Biochemist: Which surface of the target does the binder cover?

Structural biologist: A patch of strands and loops, mixing hydrophobic and charged side chains, on the symmetrical bis(5'-nucleosyl)-tetraphosphatase of Bordetella parapertussis. All structures and binding effects here are computed, not measured.

Biochemist: The target sequence is: MKGSIWTIGDVQGCCAPLAELLAHPEIAGDTDSRFWFAGDLVNRGPQSLAVLRRIMAMGERCTAVLGNHDLHLLAAYAGVRKPSKSDTLDEVLQAPDAVDLIDWLRFRPLAHYEAGHLMVHAGVLAKWDVAKTLALAGEVEQALRGPNWRKALQKMYGNEPATWKDDHTGGKRMRVIINALTRIRLCTPSGHMEFATKVAPGAWPAGLVPWFDVPNRATRDVTVVFGHWSTLGLLMRPDVICLDTGCVWGGALSALRLHDRKLVQVKCKRFQDPNGD

Our three-helix minibinder starts as: EIAEIFIYYPNKPYDPEIYQKLNEYAMRYAELIQKPEGELTEEDKEYIKEYQEGFALWEKLREQR

The predicted pose of the binder on its target:
């Protein structure tokens, strides 16, 4: 018995589009379908609680990696950060089942590899092959699954260090790993991460490249599936697939069947104005 | 031309011209595949077909390795 893997971009609390997407005949018609979520299950959209409950209920049919908004929910729950005006996390934080949802979420991986595809929320650094990426993700996963996960979250905020060195330790090491896997978009050709640029591809600063175009990237012989980058939008190269089609901003929610790259999209209402914060 | 680039780019040294073409092809493909079918010209449909054939060949060759 073989089910297709459908990989889904940033849901960001948009449960109605998610439900419509999962009801598509090709997806719903295969009861053995498996689902990969590229992270950012929550935040900005109006139904973060419903999204978490629905995805958690999929059980073993679901693989979800953590995105930066998912980590922010964990940090808000832990008291490490106060939610901002643009955050839509209160219904999760106040839910009677919040402890169960948070425990489920903090046990999600930051990277997943299967069938020639490496899924991360944002990206990988060029020096990291698949095995290295999974091992480094595993270090953060162990911290988030352990008894001191609240303290680990205290250390994750910040943009520096912006380059990887194997001899980094402690909070600096964890921060580089988290920033690459959940926040990267642009970097220098040497792999120095850059976090300030928020414009579409035609207007990028000189000297910056997307993380997937750093010379000699060690993951160029597999397909890296990611989200996080709505101004990039849908990208489907042999070696990289971006599925963040900006649902919460009024774009679409995308699902991609991995073996043949069949795209299914549902249109989304604008659930939040990116400038209204 | 699309298939040729897809087959060979992972095995070649970094070449910014090749990556520029990869991105141009991929961005055009992404634009076309998101359009309603009634808005696609015959040239658009041929582009989509060539792109999908190139990708399918890349996947087949990768799996044989």
């Amino acid at each position: 018995m073989k089910g297709s893997i459908w990989t889904i971009g940033d849901v960001q609390g948009c449960c109605a589009p998610l439900a419509e997407l999962l009801a598509h005949p090709e997806i719903a018609g295969d009861t053995d379908s498996r689902f990969w979520f590229a992270g950012d299950l929550v935040n900005r959209g109006p139904q973060s609680l419903a999204v978490l409950r629905r995805i958690m209920a999929m059980g073993e049919r679901c693989t979800a990696v953590l995105g930066n908004h998912d980590l922010h929910l964990l940090a808000a729950y832990a008291g490490v950060r106060k939610p901002s005006k643009s955050d839509t996390l209160d219904e999760v934080l106040q839910a009677p089942d919040a402890v169960d949802l948070i425990d489920w979420l903090r046990f999600r991986p930051l990277a997943h590899y299967e069938a020639g595809h490496l899924m991360v929320h944002a990206g990988v650094l060029a020096k990291w092959d698949v095995a290295k990426t999974l091992a480094l993700a595993g270090e953060v996963e162990q911290a988030l699954r352990g008894p001191n996960w609240r303290k680990a979250l205290q250390k994750m905020y910040g943009n520096e260090p912006a380059t990887w060195k194997d001899d980094h330790t402690g909070g600096k090491r964890m921060r580089v790993i988290i920033n690459a896997l959940t926040r990267i978009r642009l970097c220098t050709p040497s792999g120095h991460m850059e976090f300030a640029t928020k414009v579409a591809p035609g207007a990028w600063p000189a000297g910056l490249v997307p993380w997937f175009d750093v010379p000699n990237r060690a993951t160029r012989d597999v397909t890296v599936v990611f989200g996080h980058w709505s101004t990039l939008g849908l990208l489907m190269r042999p070696d990289v697939i971006c599925l963040d089609t900006g649902c919460v901003w009024g774009g679409a929610l995308s699902a991609l069947r991995l073996h043949d790259r069949k795209l299914v999209q549902v249109k989304c209402k604008r659930f939040q104005d990116p400038n209204g914060d | 031309e699309i298939a040729e680039i897809f087959i060979y780019y992972p095995n070649k040294p970094y070449d910014p011209e090749i990556y520029q073409k990869l991105n141009e092809y991929a961005m055009r493909y992404a634009e076309l595949i998101q359009k309603p079918e009634g808005e696609l010209t015959e040239e658009d449909k041929e582009y989509i077909k060539e792109y999908q054939e190139g990708f399918a060949l890349w996947e087949k060759l990768r799996e044989q390795r």

How do they meet?

Structural biologist: Binder helix 1 reaches target Pro238 and Asp239, helix 2 lies along Leu234 to Arg237, and helix 3 approaches Pro238 and Arg261. Residues numbered up to 65 are the binder's, and higher numbers are the target's. This design is our first baseline, the best so far against which a variant is judged.

Biochemist: What happens with Y29W, W58M and R62Y?

Structural biologist: Predicted affinity is much lower. In the baseline, Tyr29 rests on target Met236, Trp58 covers Pro238, and Arg62 grazes Gly116 and Asp221. Losing the ring against the proline and the positive charge near the aspartate could both hurt, but the variant has no reliable placement, so its contacts are unknown.

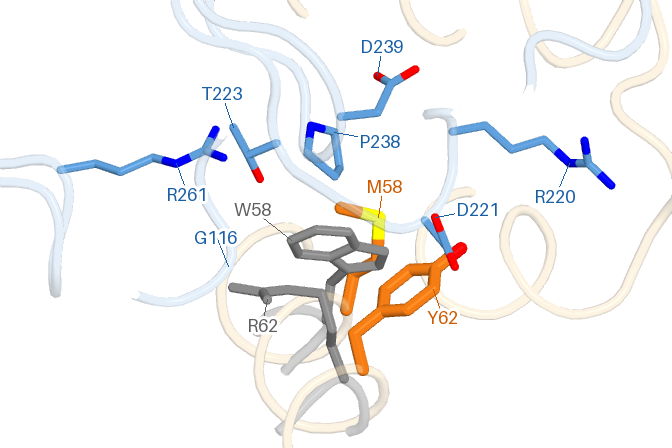
R62Y and W58M overlaid on the baseline pose near target Asp221 and Pro238, with old side chains gray, new ones orange and target residues blue. Only one of the repeated predictions is pictured each time, with dashes for its possible hydrogen bonds; the text goes by what most predictions agree on, which may be fewer bonds.

Biochemist: How about L22E, I33F and Y51N?

Structural biologist: They are expected to reduce affinity sharply. Leu22 sits against target Arg237, Ile33 brushes Leu234 and Leu263, and Tyr51 hydrogen-bonds to the Met236 backbone. Asparagine is probably too short to replace that tyrosine, though without a dependable pose I cannot single it out.

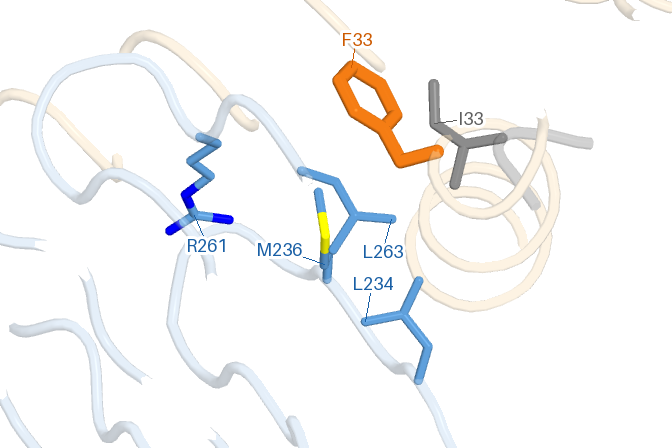
I33F overlaid on the baseline pose beside target Leu234, Met236 and Leu263.

Biochemist: And Y19P, Y29F and Q34W, all in helix 2?

Structural biologist: That set is predicted to be strongly deleterious. Pro19 still meets target Asp213, and Phe29 still meets Met236. Trp34 lies against Ala252 and Gln265, giving up the glutamine's hydrogen bond to Gln265 and its contact with Leu234. That loss, or proline straining the helix, may outweigh gains elsewhere, including a salt bridge from binder Glu59 to Arg261.

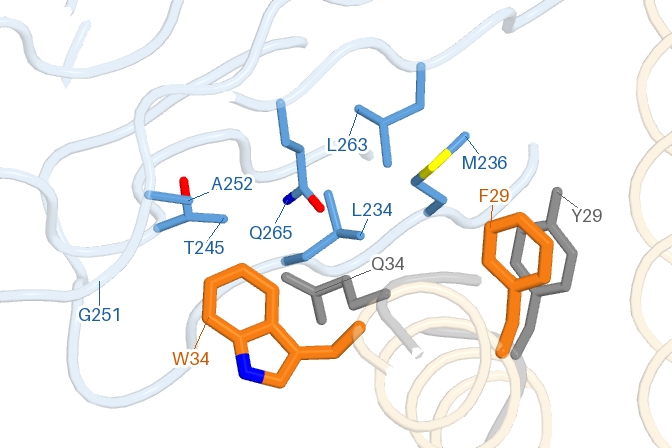
Q34W and Y29F with target Leu234, Met236, Ala252 and Gln265.

Biochemist: What do F6Y, A26N and Y29G do?

Structural biologist: Predicted affinity falls a long way, and the binder finds no convincing position. Phe6 normally touches target Pro238, while Ala26 fits against Leu235 and Arg237. A larger, polar asparagine may crowd that spot, and glycine removes the ring that position 29 lays on Met236.

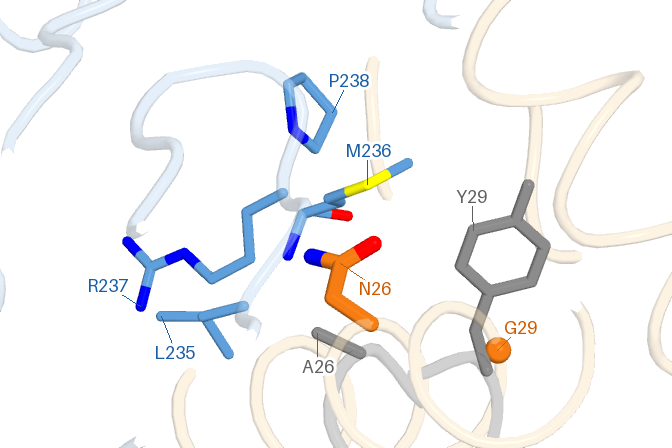
A26N and Y29G overlaid on the baseline pose along target Leu235 to Pro238.

Biochemist: Where do A3L, I33V and W58Y leave us?

Structural biologist: With lower predicted affinity. Position 3 makes no lasting target contact either way, and Tyr58 keeps the tryptophan's contact with Pro238. The binder shifts, however, and Val33 trades light contact with Leu234 and Leu263 for packing and a backbone hydrogen bond at Lys262. Binder Tyr14 leaves Pro215, Leu22 leaves Arg237, and Asn23 loses its bond to Asp213. New helix 2 contacts at Leu234 and Met236 apparently do not compensate.

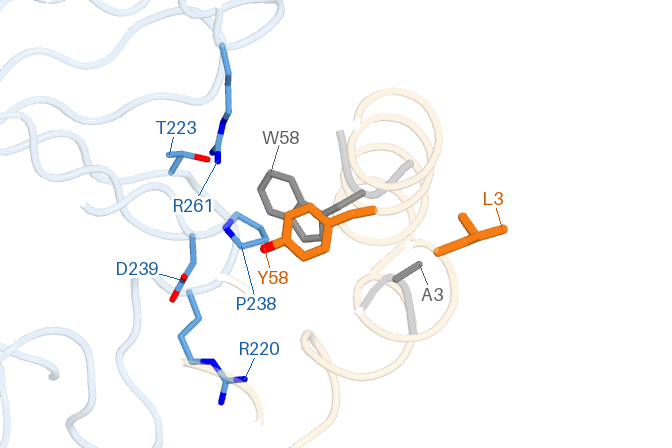
W58Y and A3L, with target Pro238, Asp239 and Arg261.

Biochemist: What about Y19R, F55M and W58Y?

Structural biologist: These are expected to enhance affinity, and the variant becomes the baseline. Arg19 lies against target Asp213 as the tyrosine did, now with a complementary charge. Met55 and Tyr58 stay on Pro238, although position 55 lets go of Arg261 and Tyr9 stops packing against Asp239. Binder Pro13 gains contact with Arg220, and Arg62 hydrogen-bonds to Thr223 and the Val222 backbone. Slimmer side chains may let helix 3 settle better, but no mutation earns the credit alone; W58Y also appears in the previous variant.

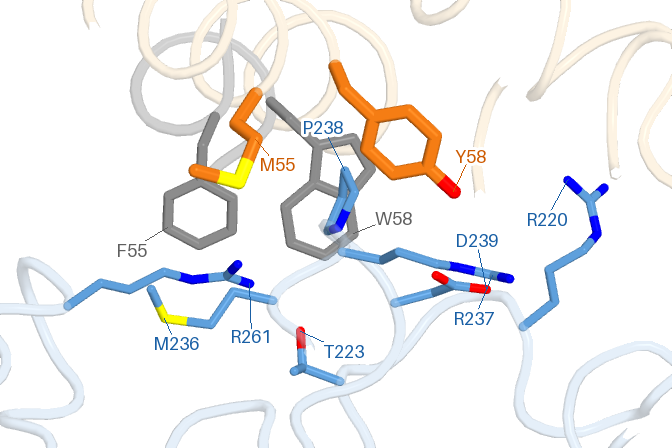
F55M and W58Y around target Pro238, Asp239 and Arg261.

Biochemist: From that baseline, what of P13I, Y14R and I33P?

Structural biologist: Predicted affinity is far lower, with no trustworthy pose. In the binder's loop, Pro13 leans on target Arg220, and Tyr14 covers Pro215 and Asn216, hydrogen-bonding to the latter's backbone. Ile33 now touches Leu234 and Met236. Proline there could disrupt helix 2, while Arg14 would add positive charge near Arg220.

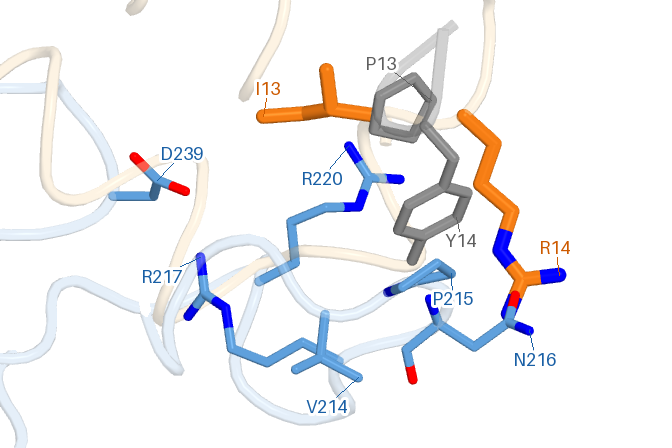
Y14R and P13I overlaid on the baseline pose near target Pro215, Asn216 and Arg220.

Biochemist: Suppose we take P13W, M27F and Q34F.

Structural biologist: The combination is predicted to be highly deleterious. Aromatic rings replace Pro13 at target Arg220, Met27 at Pro201, and Gln34 at Leu234 and Gln265. Phenylalanine cannot make the glutamine's hydrogen bond, and the added bulk may not fit, but the placement is too uncertain to tell.

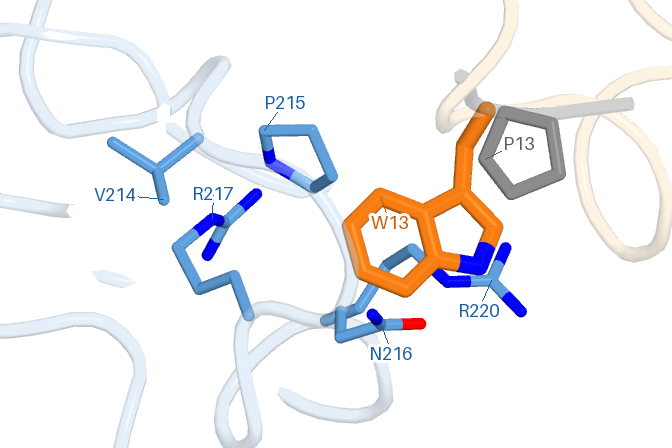
P13W overlaid on the baseline pose beside target Pro215, Asn216 and Arg220.

Biochemist: How do P13A, R19K and R65H fare?

Structural biologist: They are expected to reduce affinity greatly. Lys19 retains contact with target Asp213, but Ala13 no longer holds on to Arg220. At the binder's tail, His65 loses the salt bridge that arginine makes with Asp221. Both ends of that contact patch loosen, which plausibly contributes.

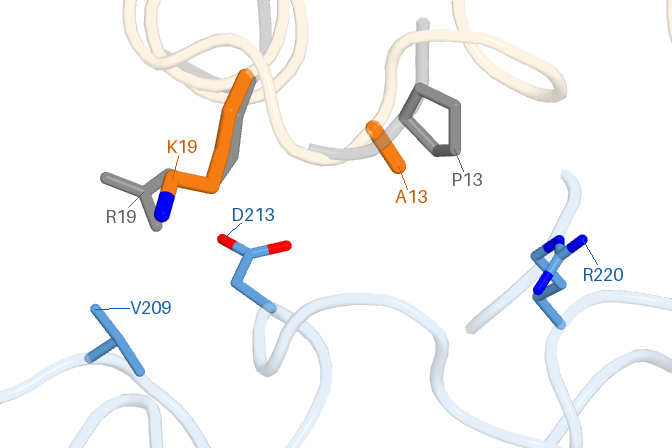
R19K and P13A with target Val209, Asp213 and Arg220.

Biochemist: And Y14A, L22I and R62K?

Structural biologist: They are predicted to be roughly neutral, so the baseline stands. Ala14 only skims target Pro215 and loses Asn216, while Ile22 has a lighter touch on Arg237. Lys62 hydrogen-bonds to the Asp221 backbone in place of Val222 and Thr223. The thinner contacts do not explain the unchanged result, but they suggest these positions have some latitude.

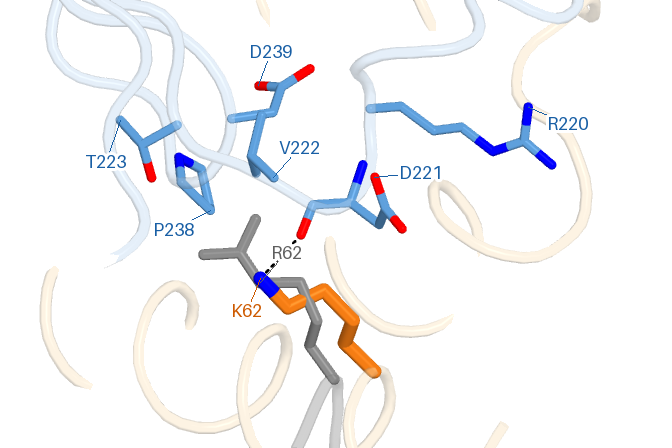
R62K beside target Asp221, Val222 and Thr223.

Biochemist: What comes of M27R, Y29W and R62Q?

Structural biologist: Much lower predicted affinity, and no settled binding mode. Arg27 puts a charge where methionine meets target Pro201, and Trp29 enlarges the ring at Met236. Gln62, unlike lysine, removes the positive charge beside Asp221. Any of these could be responsible.

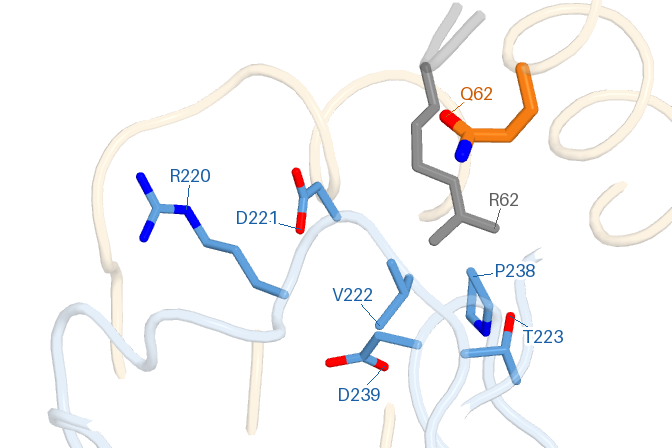
R62Q with target Asp221, Val222 and Thr223.

Biochemist: Take Y14M, Y51D and Y58L.

Structural biologist: Replacing those tyrosines is predicted to be severely deleterious, and no credible pose emerges. Since a variant with Ala14 holds up, I suspect the helix 3 mutations more. Asp51 is short and charged where tyrosine reaches the target's Met236 backbone, and Leu58 offers Pro238 no aromatic face.

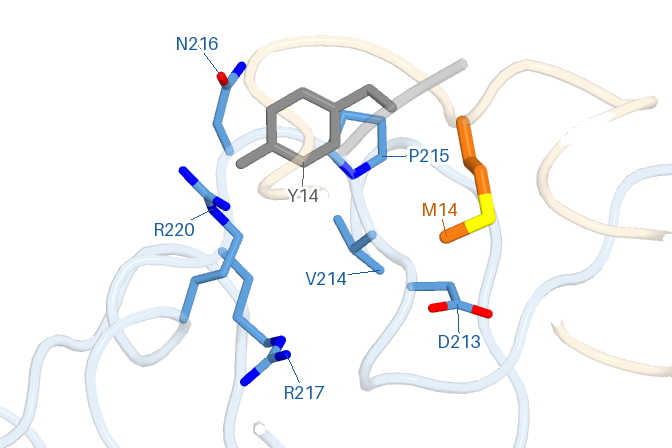
Y14M overlaid on the baseline pose near target Pro215, Asn216 and Arg220.

Biochemist: What is the effect of R19Q, N23H and Y29E?

Structural biologist: They are expected to reduce affinity substantially. Gln19 drops the charge beside target Asp213, His23 replaces an asparagine hydrogen-bonded to Asp213 and Arg237, and Glu29 sets a carboxylate where a ring meets hydrophobic Met236. Each looks like a poorer match, although the variant cannot be placed well enough to check.

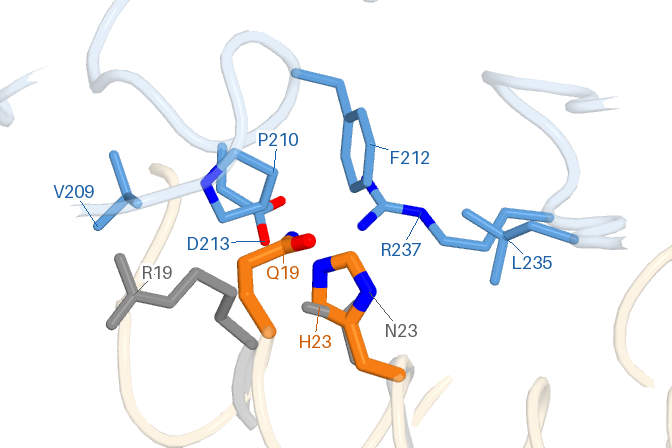
N23H and R19Q overlaid on the baseline pose near target Asp213, Leu235 and Arg237.

Biochemist: And R19S, L22M and Y29R?

Structural biologist: Predicted affinity is far lower, and the binder sits differently. Position 19 moves from target Asp213 to a glancing contact with Leu235. Position 22 leaves Arg237 and merely brushes Met236 and Pro238. Arg29 hydrogen-bonds to the Asp260 backbone instead of resting on Met236. Helix 2 seems to exchange close packing for a looser hold.

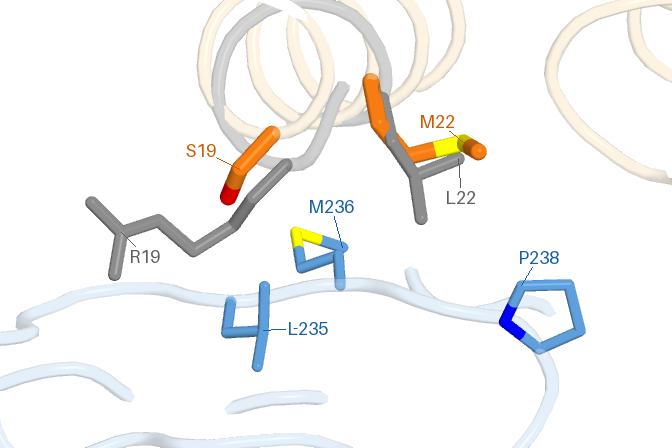
L22M and R19S near target Leu235, Met236 and Pro238, with the old binder overlaid on the new pose.

Biochemist: What about A26G, M27L and A30V?

Structural biologist: Together they are predicted to be beneficial, giving a new baseline with a shifted pose. Leu27 lies on target Leu234 and Met236, whereas methionine touched Pro201. Val30 reaches Met236 and Leu263, whereas alanine touched Leu234. Position 26 leaves Arg237 and, as glycine, just grazes Met236, perhaps making room for branched side chains to engage this hydrophobic patch. Arg19 gains a salt bridge to Asp213, and Tyr9 packs against Pro238 and Asp239. Those gains seem to outweigh Leu22 leaving Arg237 and Asn23 losing its hydrogen bonds to Asp213 and Arg237.

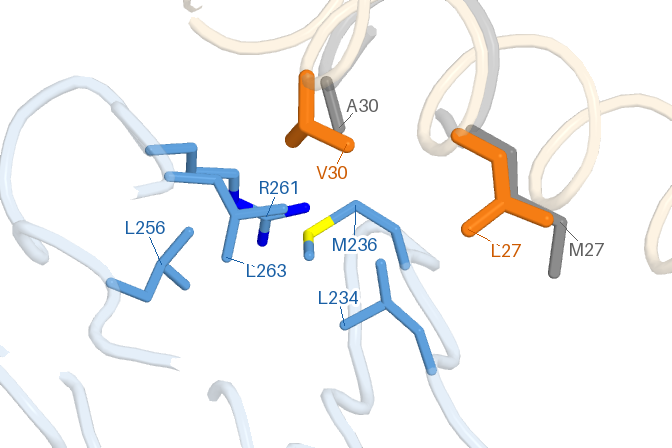
A30V and M27L near target Leu234, Met236 and Leu263, with the old binder overlaid on the new pose.

Biochemist: Building on that, what do D15L, L22A and E63A do?

Structural biologist: Predicted affinity is essentially unchanged, and the baseline stays. Positions 15 and 63 make no sustained target contact before or after. Leu22 now faces Pro238, and alanine still reaches it, so a large side chain appears unnecessary. Binder Arg65 gains contact with Arg220, while Tyr14 loses its hydrogen bonding to Asn216 and Met55 its renewed contact with Arg261.

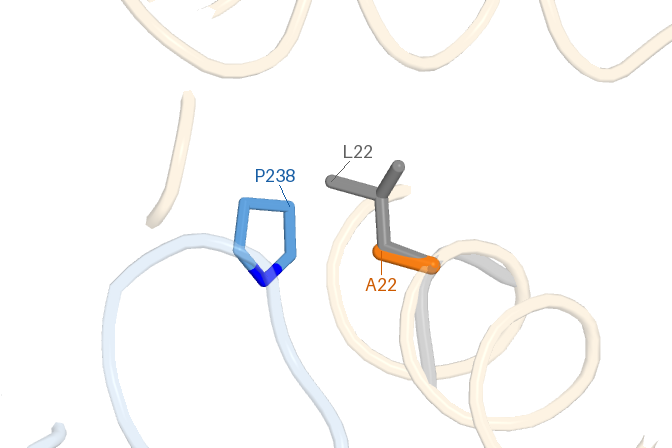
L22A beside target Pro238.

Biochemist: How about N23Y, Y58I and R62S?

Structural biologist: They are expected to reduce affinity markedly, leaving no reliable pose. Asn23 nestles against target Leu235 and Arg237 and hydrogen-bonds to the Met236 backbone, where tyrosine may be too large. Ile58 removes the ring on Pro238, and Ser62 is probably too short for arginine's bonds along Asp221 to Thr223.

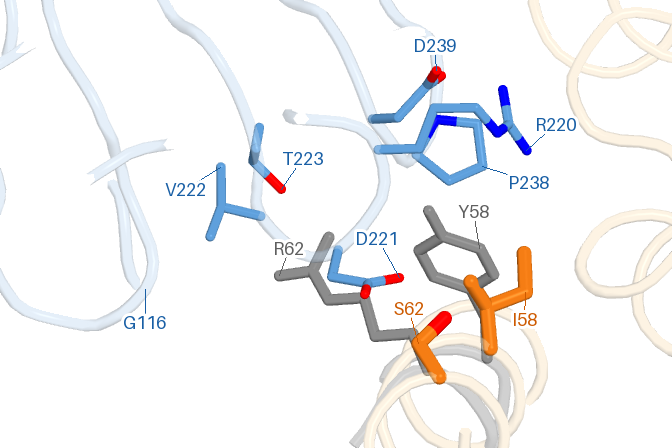
R62S and Y58I overlaid on the baseline pose near target Asp221, Thr223 and Pro238.

Biochemist: Which design is best overall?

Structural biologist: The one carrying Y19R, F55M and W58Y together with A26G, M27L and A30V. Its predicted affinity is higher than the starting design's, and its interface is modelled with confidence.

Its sequence is: EIAEIFIYYPNKPYDPEIRQKLNEYGLRYVELIQKPEGELTEEDKEYIKEYQEGMALYEKLREQR

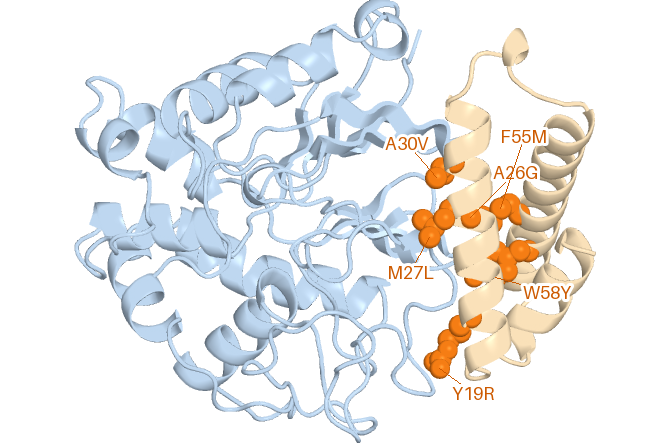
The final complex, with the target pale blue, the binder pale orange and the side chains that differ from the start as orange spheres.

Biochemist: So what does this target want from a binder?

Structural biologist: The predictions favor hydrophobic cover on two spots. Binder Leu27 and Val30, beside a tiny residue at 26, fit target Leu234, Met236 and Leu263. Phe6, Tyr9, Met55 and Tyr58 surround Pro238, with an aromatic ring preferred at 58. Polar contacts frame these: Arg19 pairs with Asp213, a compact Asn23 bonds to the Met236 backbone, and a long, positive side chain at 62 reaches the Asp221 loop. Tyr29 and Tyr51 end up hydrogen-bonded to the Asp260 backbone and Arg261, respectively.

Positions 14 and 22 can accept alanine, and 15 and 63 appear flexible in identity. The predictions argue against replacing Tyr29 or Tyr51, proline in helix 2, bulky aromatics at 23 or 34, and losing the charge at 62. Because the mutations come in groups, each of these preferences remains an inference.